Scientist: The target is UPF0102 protein HKN56_07855, from a Gammaproteobacteria bacterium.

Target sequence: MGTHRGRHDPHITGCTAGPDARRRDRVVTAVVPESGRPADRPGSPPEHLISGSRAEGLVRRKLIAHGLVHVHSNFRCRAGELDLVMRDDDCIVIVEVRYRRTVSHGGALGSVSRRKQQRIIQATRYLLRRYPALAGYALRFDVVAVSGPLHSATIDWRRRAFDCSPV

Starting binder: MSAAERFAEKFQEEWEAQRKALERRVSNSGDEKKRERGLKRFYKKFDEEYKKFRRRYRRIAREEEQ

The two are predicted to dock like this:
Amino acid sequence: MGTHRGRHDPHITGCTAGPDARRRDRVVTAVVPESGRPADRPGSPPEHLISGSRAEGLVRRKLIAHGLVHVHSNFRCRAGELDLVMRDDDCIVIVEVRYRRTVSHGGALGSVSRRKQQRIIQATRYLLRRYPALAGYALRFDVVAVSGPLHSATIDWRRRAFDCSPV
Amino acid sequence: MSAAERFAEKFQEEWEAQRKALERRVSNSGDEKKRERGLKRFYKKFDEEYKKFRRRYRRIAREEEQ
Repeated sequence: MGTHRGRHDPHITGCTAGPDARRRDRVVTAVVPESGRPADRPGSPPEHLISGSRAEGLVRRKLIAHGLVHVHSNFRCRAGELDLVMRDDDCIVIVEVRYRRTVSHGGALGSVSRRKQQRIIQATRYLLRRYPALAGYALRFDVVAVSGPLHSATIDWRRRAFDCSPV
Repeated sequence: MSAAERFAEKFQEEWEAQRKALERRVSNSGDEKKRERGLKRFYKKFDEEYKKFRRRYRRIAREEEQ
């Protein structure tokens, strides 16, 4: 029974160090307007966290352009964080955004491990508890993989990438 | 940017502004039940407006494909 998942591996949890990239509802577009007096901003977030936040903004704008409506960004709870919460028809769509600046061959970037899927599903339960008005919708879990430089990124949108249905 | 895309972004901006204004008002009360009722009413109204938006968005997008 010694099934340890990812235990011996990743002290590569630096992604948690970037809460600043998600502070408030700073979707990329909302932050851009007049906030940037760069000379006065000490403590800028690390570059990889800034790129992750910009990738989320890119995805949000792309999905809105396809007619989805953005409901929440960066919902955080004990189980984890939901990147984007959107609406598409009668579904609330939980969107996991994956980004790498360097394009690698193969579709591994768009895959989400079962452990991560479980965290997303659990965080969604917290979301619905916090916002009961959303509980009446069907749920859909999408993954959007973004690769390459953000100004010319390749976007791979996988609808219904996984399911939380018990039966 | 296509006409369907401009229409979608405009809807999002208008709705986001309304949602944020509501959230500020209900947060100020500190009453969680009042917050829940206000959000429930808001999302009910949102559902009706969203359905209208979605029909128009699809029509505009379809016309652009021709």

Colleague: Every structure and binding outcome here is a computational prediction, with no assay behind it.

Scientist: What does the first step, K20A/R35Q/K51R, do to the binder?

Colleague: It is predicted to be roughly neutral, so the starting design remains the baseline. Replacing Arg35 removes a positive charge near target Arg130, but also a hydrogen bond to that residue's backbone. Arg51 brings a like charge near target Arg87, and position 20 has no lasting contact either way.

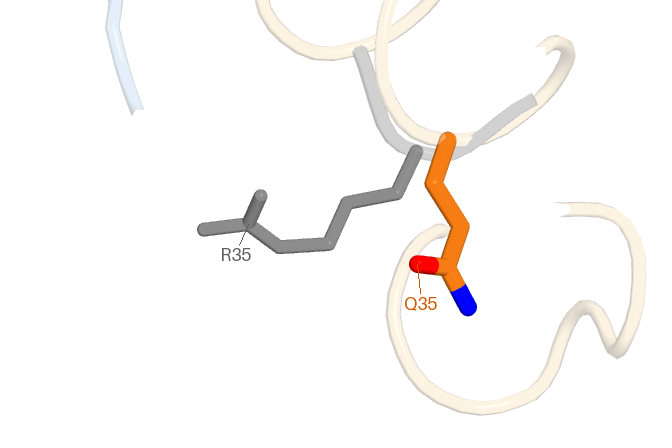
R35Q is shown with the old binder overlaid on the new pose, old side chain gray and new orange, with no target residues (blue in close-ups) near enough to draw. Here and below, any dashes link polar atoms that lie close in one sampled model; some don't hold up in repeat predictions, and the text doesn't count them.

Scientist: And E9V/Y57S?

Colleague: That scores far below the baseline, with no reliable binding pose. Glu9 only grazes target Ile64, whereas Tyr57 lies against target His66 and Gly67 and hydrogen-bonds to the Ala65 backbone. Serine is probably too small to cover that surface.

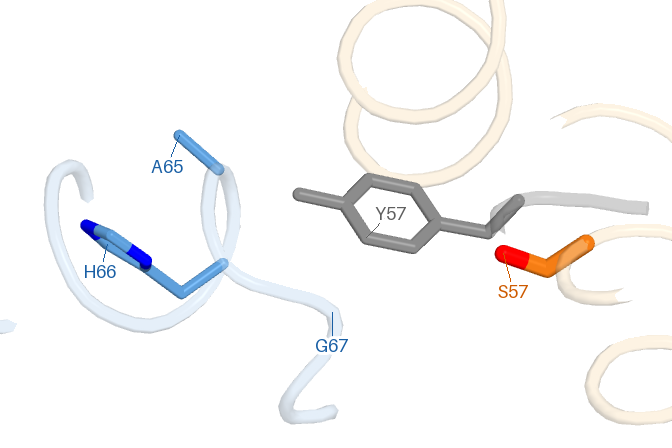
Y57S is shown with target Ala65, His66 and Gly67.

Scientist: How about Q12L/R54W/R58K?

Colleague: A large predicted loss, and the binder's placement becomes uncertain. Gln12 and Arg54 hydrogen-bond to the target backbone at His70 and Gly67, respectively. Arg54 also forms salt bridges with target Asp88 and Asp89, sharing the latter with Arg58. Lys58 keeps its charge, so the polar contacts sacrificed by leucine and tryptophan seem the likelier cause.

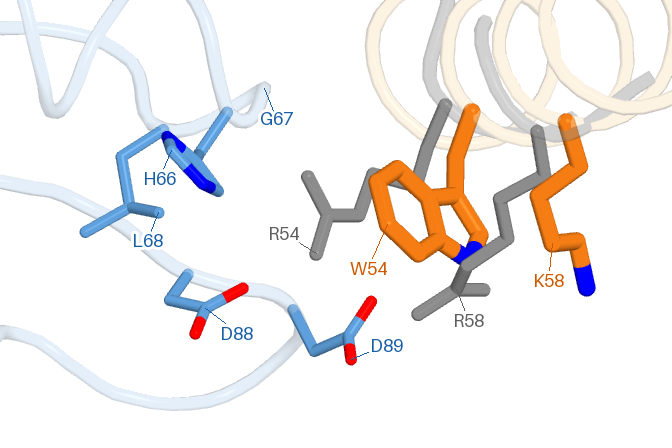
R54W/R58K is overlaid on the baseline pose near target Gly67, Asp88 and Asp89.

Scientist: Where does F11H/Y57L rank?

Colleague: Far worse, without a dependable complex. Phe11 rests on target Val69, a nonpolar partner that may suit histidine poorly. Leu57 is hydrophobic but lacks the flat ring that covers target His66 and Gly67.

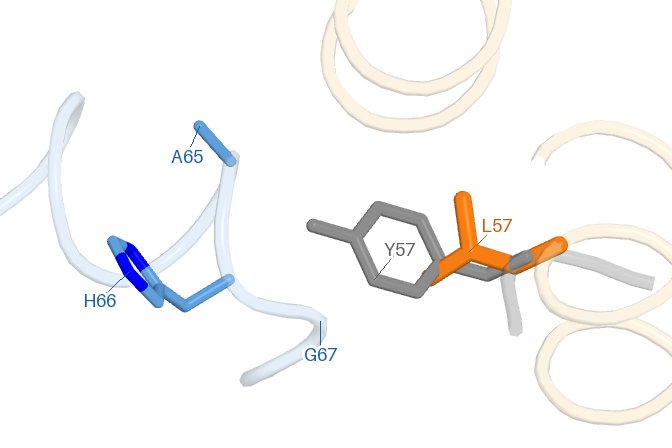
Y57L appears beside target Ala65, His66 and Gly67.

Scientist: What about E5L/E23P/Y50H?

Colleague: It is far inferior by the score, and no clear pose emerges. Glu5 touches target Ala65, and Glu23 only brushes target His72. Tyr50 spans target Val69, Arg87 and Asp89, hydrogen-bonding to the Asp89 backbone. Histidine may fall short of that reach, while Pro23 could distort the binder's first helix.

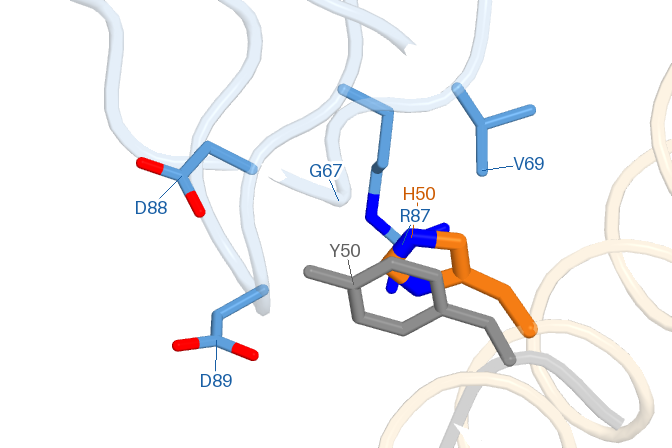
Y50H is shown with target Val69, Arg87 and Asp89.

Scientist: And Q12E/K20E/F53Y?

Colleague: This step is predicted to be strongly deleterious, leaving the pose unresolved. Gln12 sits against target Ile64 and His70, and charged glutamate cannot donate a hydrogen bond as its amide can. That may matter, as may adding a hydroxyl where Phe53 meets target Gly67 and Val69. Lys20 has no stable contact to lose.

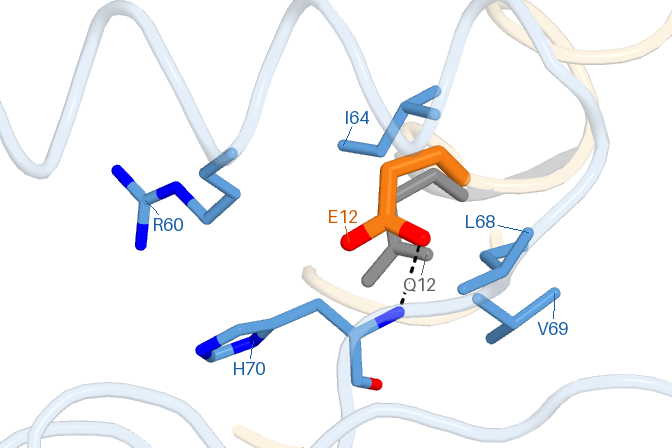
Q12E appears among target Arg60, Ile64 and His70.

Scientist: How does E32W/R54N fare?

Colleague: It scores below the baseline. Neither residue at position 32 steadily engages the target. The short, neutral Asn54 just grazes target Asp89, giving up arginine's salt bridges and backbone hydrogen bond, which probably explains the loss.

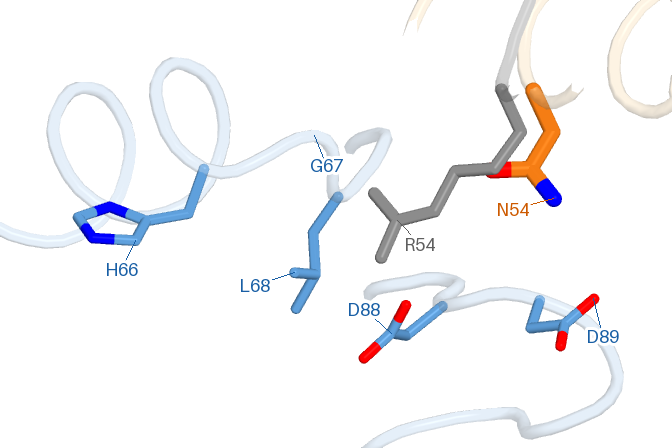
R54N is shown near target Gly67, Asp88 and Asp89.

Scientist: What comes of F11I/K40H/F46E?

Colleague: A large predicted loss, with no trustworthy placement. Phe11 and Phe46 both cover target Val69, Phe46 also meets target Arg87, and Lys40 hardly reaches target Ala133. Removing both rings and putting a charge beside the valine plausibly spoils a hydrophobic patch.

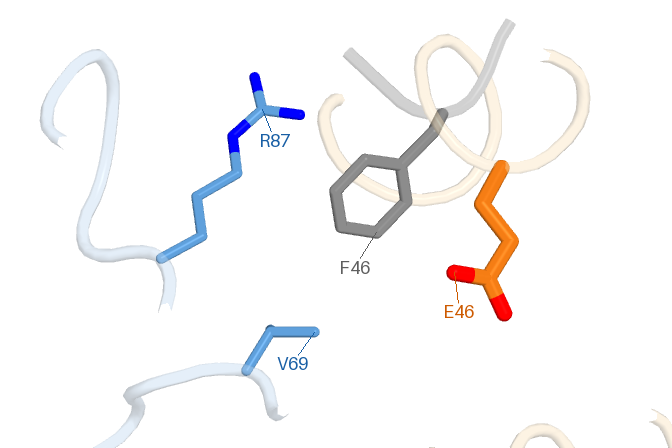
F46E appears with target Val69 and Arg87.

Scientist: And F11L/E16P/R58L?

Colleague: It ranks far worse, and its pose is uncertain. Leucines replace the ring on target Val69 and the charge paired with target Asp89. Glu16 only skims target His70, but proline there could break the binder's helix. Any of these might be responsible.

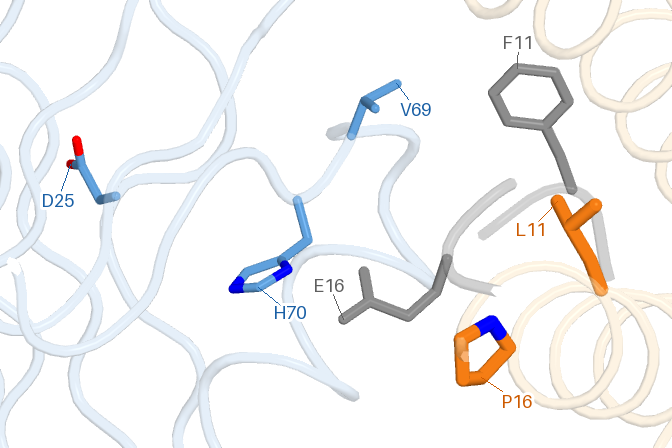
F11L/E16P is shown with target Asp25, Val69 and His70.

Scientist: What does Y43I/Y50P do?

Colleague: The pair scores far below the baseline and yields no convincing complex. Tyr43 lies across target Val71, Ala133 and Leu134, which isoleucine may cover less well. Pro50 cannot reproduce tyrosine's packing or its bond to target Asp89, and likely bends the binder's second helix.

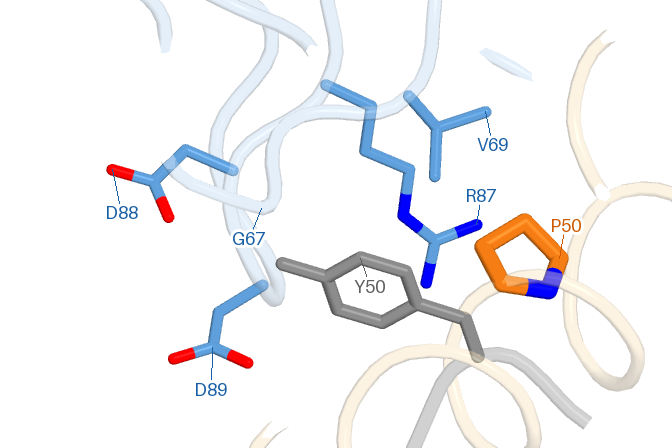
Y50P appears beside target Val69, Arg87 and Asp89.

Scientist: How about W15F/Y57F?

Colleague: A large predicted gain, making this the new baseline. Trp15 has no persistent target contact, whereas the smaller Phe15 settles against target Val69 and Val71. Phe57 stays on target His66 and Gly67 without the bond to Ala65, suggesting that the ring matters more than the hydroxyl. Better hydrophobic packing may explain the gain, though neither substitution is tested alone.

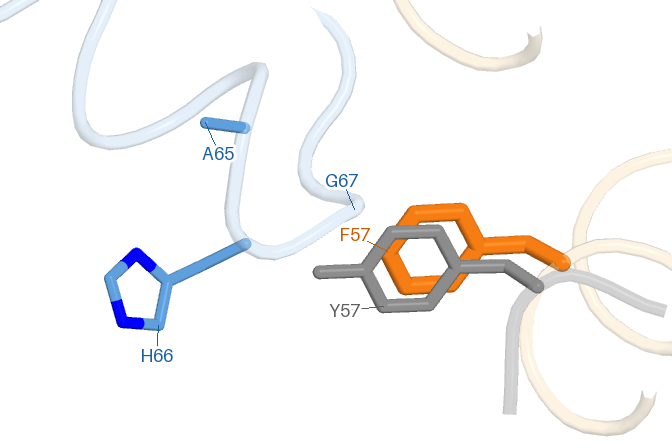
Y57F is shown with target Ala65, His66 and Gly67.

Scientist: From there, what about E5D/E23N/R58Y?

Colleague: It is predicted to be highly deleterious, with no settled pose. Asp5 shortens the side chain touching target Ala65, and Glu23 has no steady partner. Tyr58 cannot keep arginine's salt bridge to target Asp89, a possible cause.

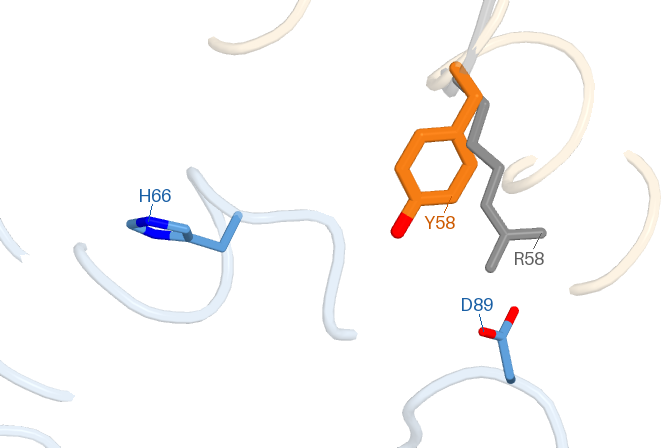
R58Y is overlaid on the baseline pose near target His66 and Asp89.

Scientist: And F15W/Y43L?

Colleague: That is far inferior by the score. Trp15 keeps target Val69 and bonds to the His70 backbone, but loses Val71. Leu43 gives up target Val71 and Leu134 and scarcely reaches Ala133. Binder Arg19 also loses its hydrogen bond to the target's Val71 backbone, and binder Phe46 leaves target Arg87. The fit around Val71 apparently loosens.

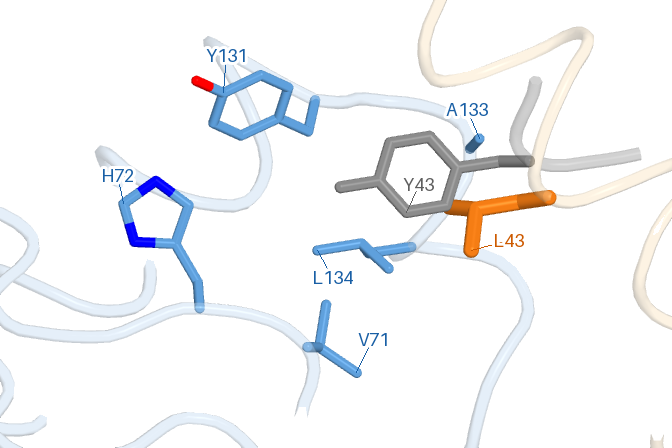
Y43L appears among target Val71, Ala133 and Leu134.

Scientist: Where does L39Y/F46H/R54K land?

Colleague: It scores above the baseline and replaces it. Tyr39 rests on target Tyr131, as leucine does. Lys54 keeps the bond to target Gly67 and the bridge to Asp88, though not Asp89. His46 only brushes target Val69 and Arg87, while binder Tyr43 and Phe53 slip off target Val71 and Val69, respectively. These thinner contacts do not explain the gain.

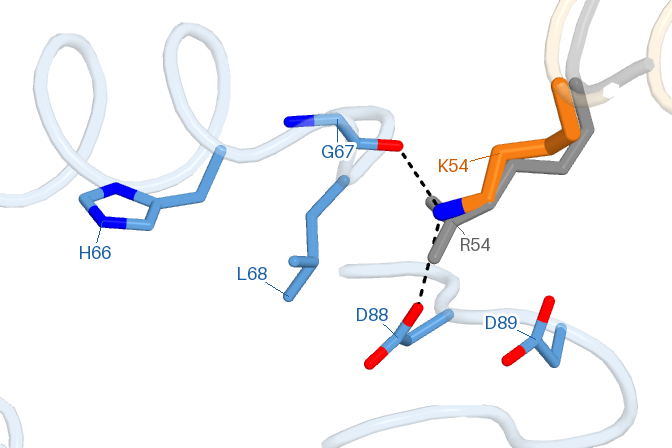
R54K is shown near target Gly67, Asp88 and Asp89.

Scientist: How does R19L/Y43R/F53Y fare?

Colleague: It ranks worse. Leu19 merely grazes target Val71, losing arginine's backbone bond there and its contact with His72. Arg43 leaves target Ala133 and Leu134 for Tyr137. Tyr53 adds a hydrogen bond to the target's Gly67 backbone, seemingly too little to compensate.

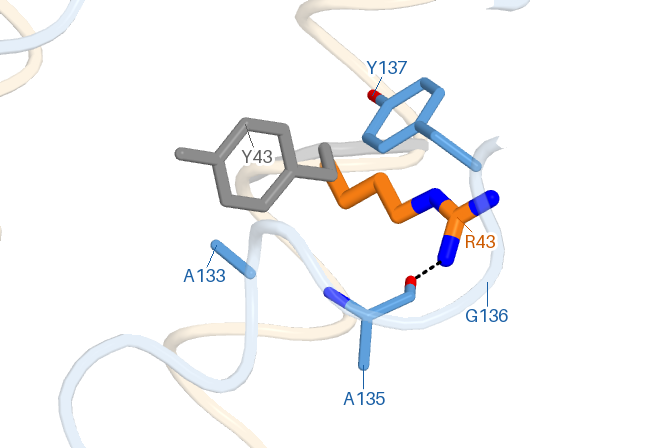
Y43R is shown near target Ala133 and Tyr137, with the old binder overlaid on the new pose.

Scientist: And Q12L/E36V?

Colleague: A large predicted loss, without a credible pose. Glu36 leans on target Pro132, and valine may fit poorly there. Leu12 cannot make glutamine's hydrogen bond to target His70. Every step replacing Gln12 ranks far worse, which implicates that bond, although other substitutions always come along.

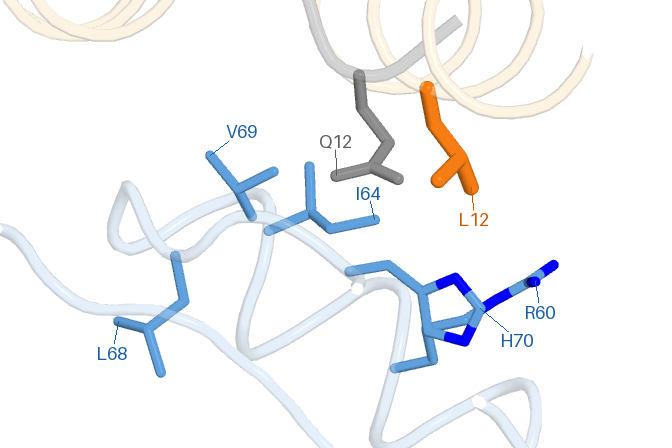
Q12L appears with target Ile64, Val69 and His70.

Scientist: Which design is best overall?

Colleague: The one carrying W15F/L39Y/F46H/R54K/Y57F, which scores far above the start and has a confidently predicted interface.

Final binder: MSAAERFAEKFQEEFEAQRKALERRVSNSGDEKKRERGYKRFYKKHDEEYKKFKRRFRRIAREEEQ

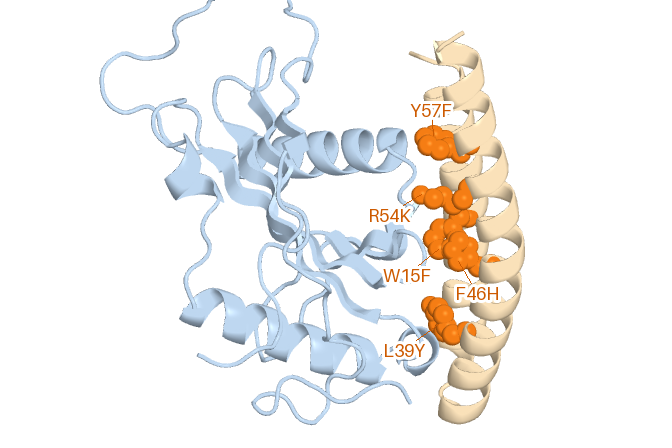
The final complex shows the target in pale blue, the binder in pale orange and the substituted side chains as orange spheres.

Scientist: So what does this target want from a binder?

Colleague: The predictions favor aromatic packing, with binder Phe11 and Tyr50 on target Val69, and binder Phe15 across target Val69 and Val71. They also favor Tyr43 on target Ala133 and Leu134, and rings at binder positions 53 and 57 over target Gly67.

The preferred polar anchors are binder Gln12, Arg19 and Tyr50, bonding to the target backbone at His70, Val71 and Asp89, respectively. Lysine or arginine at binder position 54, along with Arg58, complements target Asp88 and Asp89, while binder Asp47 pairs with target Arg87.

The predictions disfavor prolines within the helices, replacing Gln12, removing the charge at 54 or 58, and nonaromatic residues at 11, 43 or 57. Because the substitutions come in groups, each of these preferences remains an inference.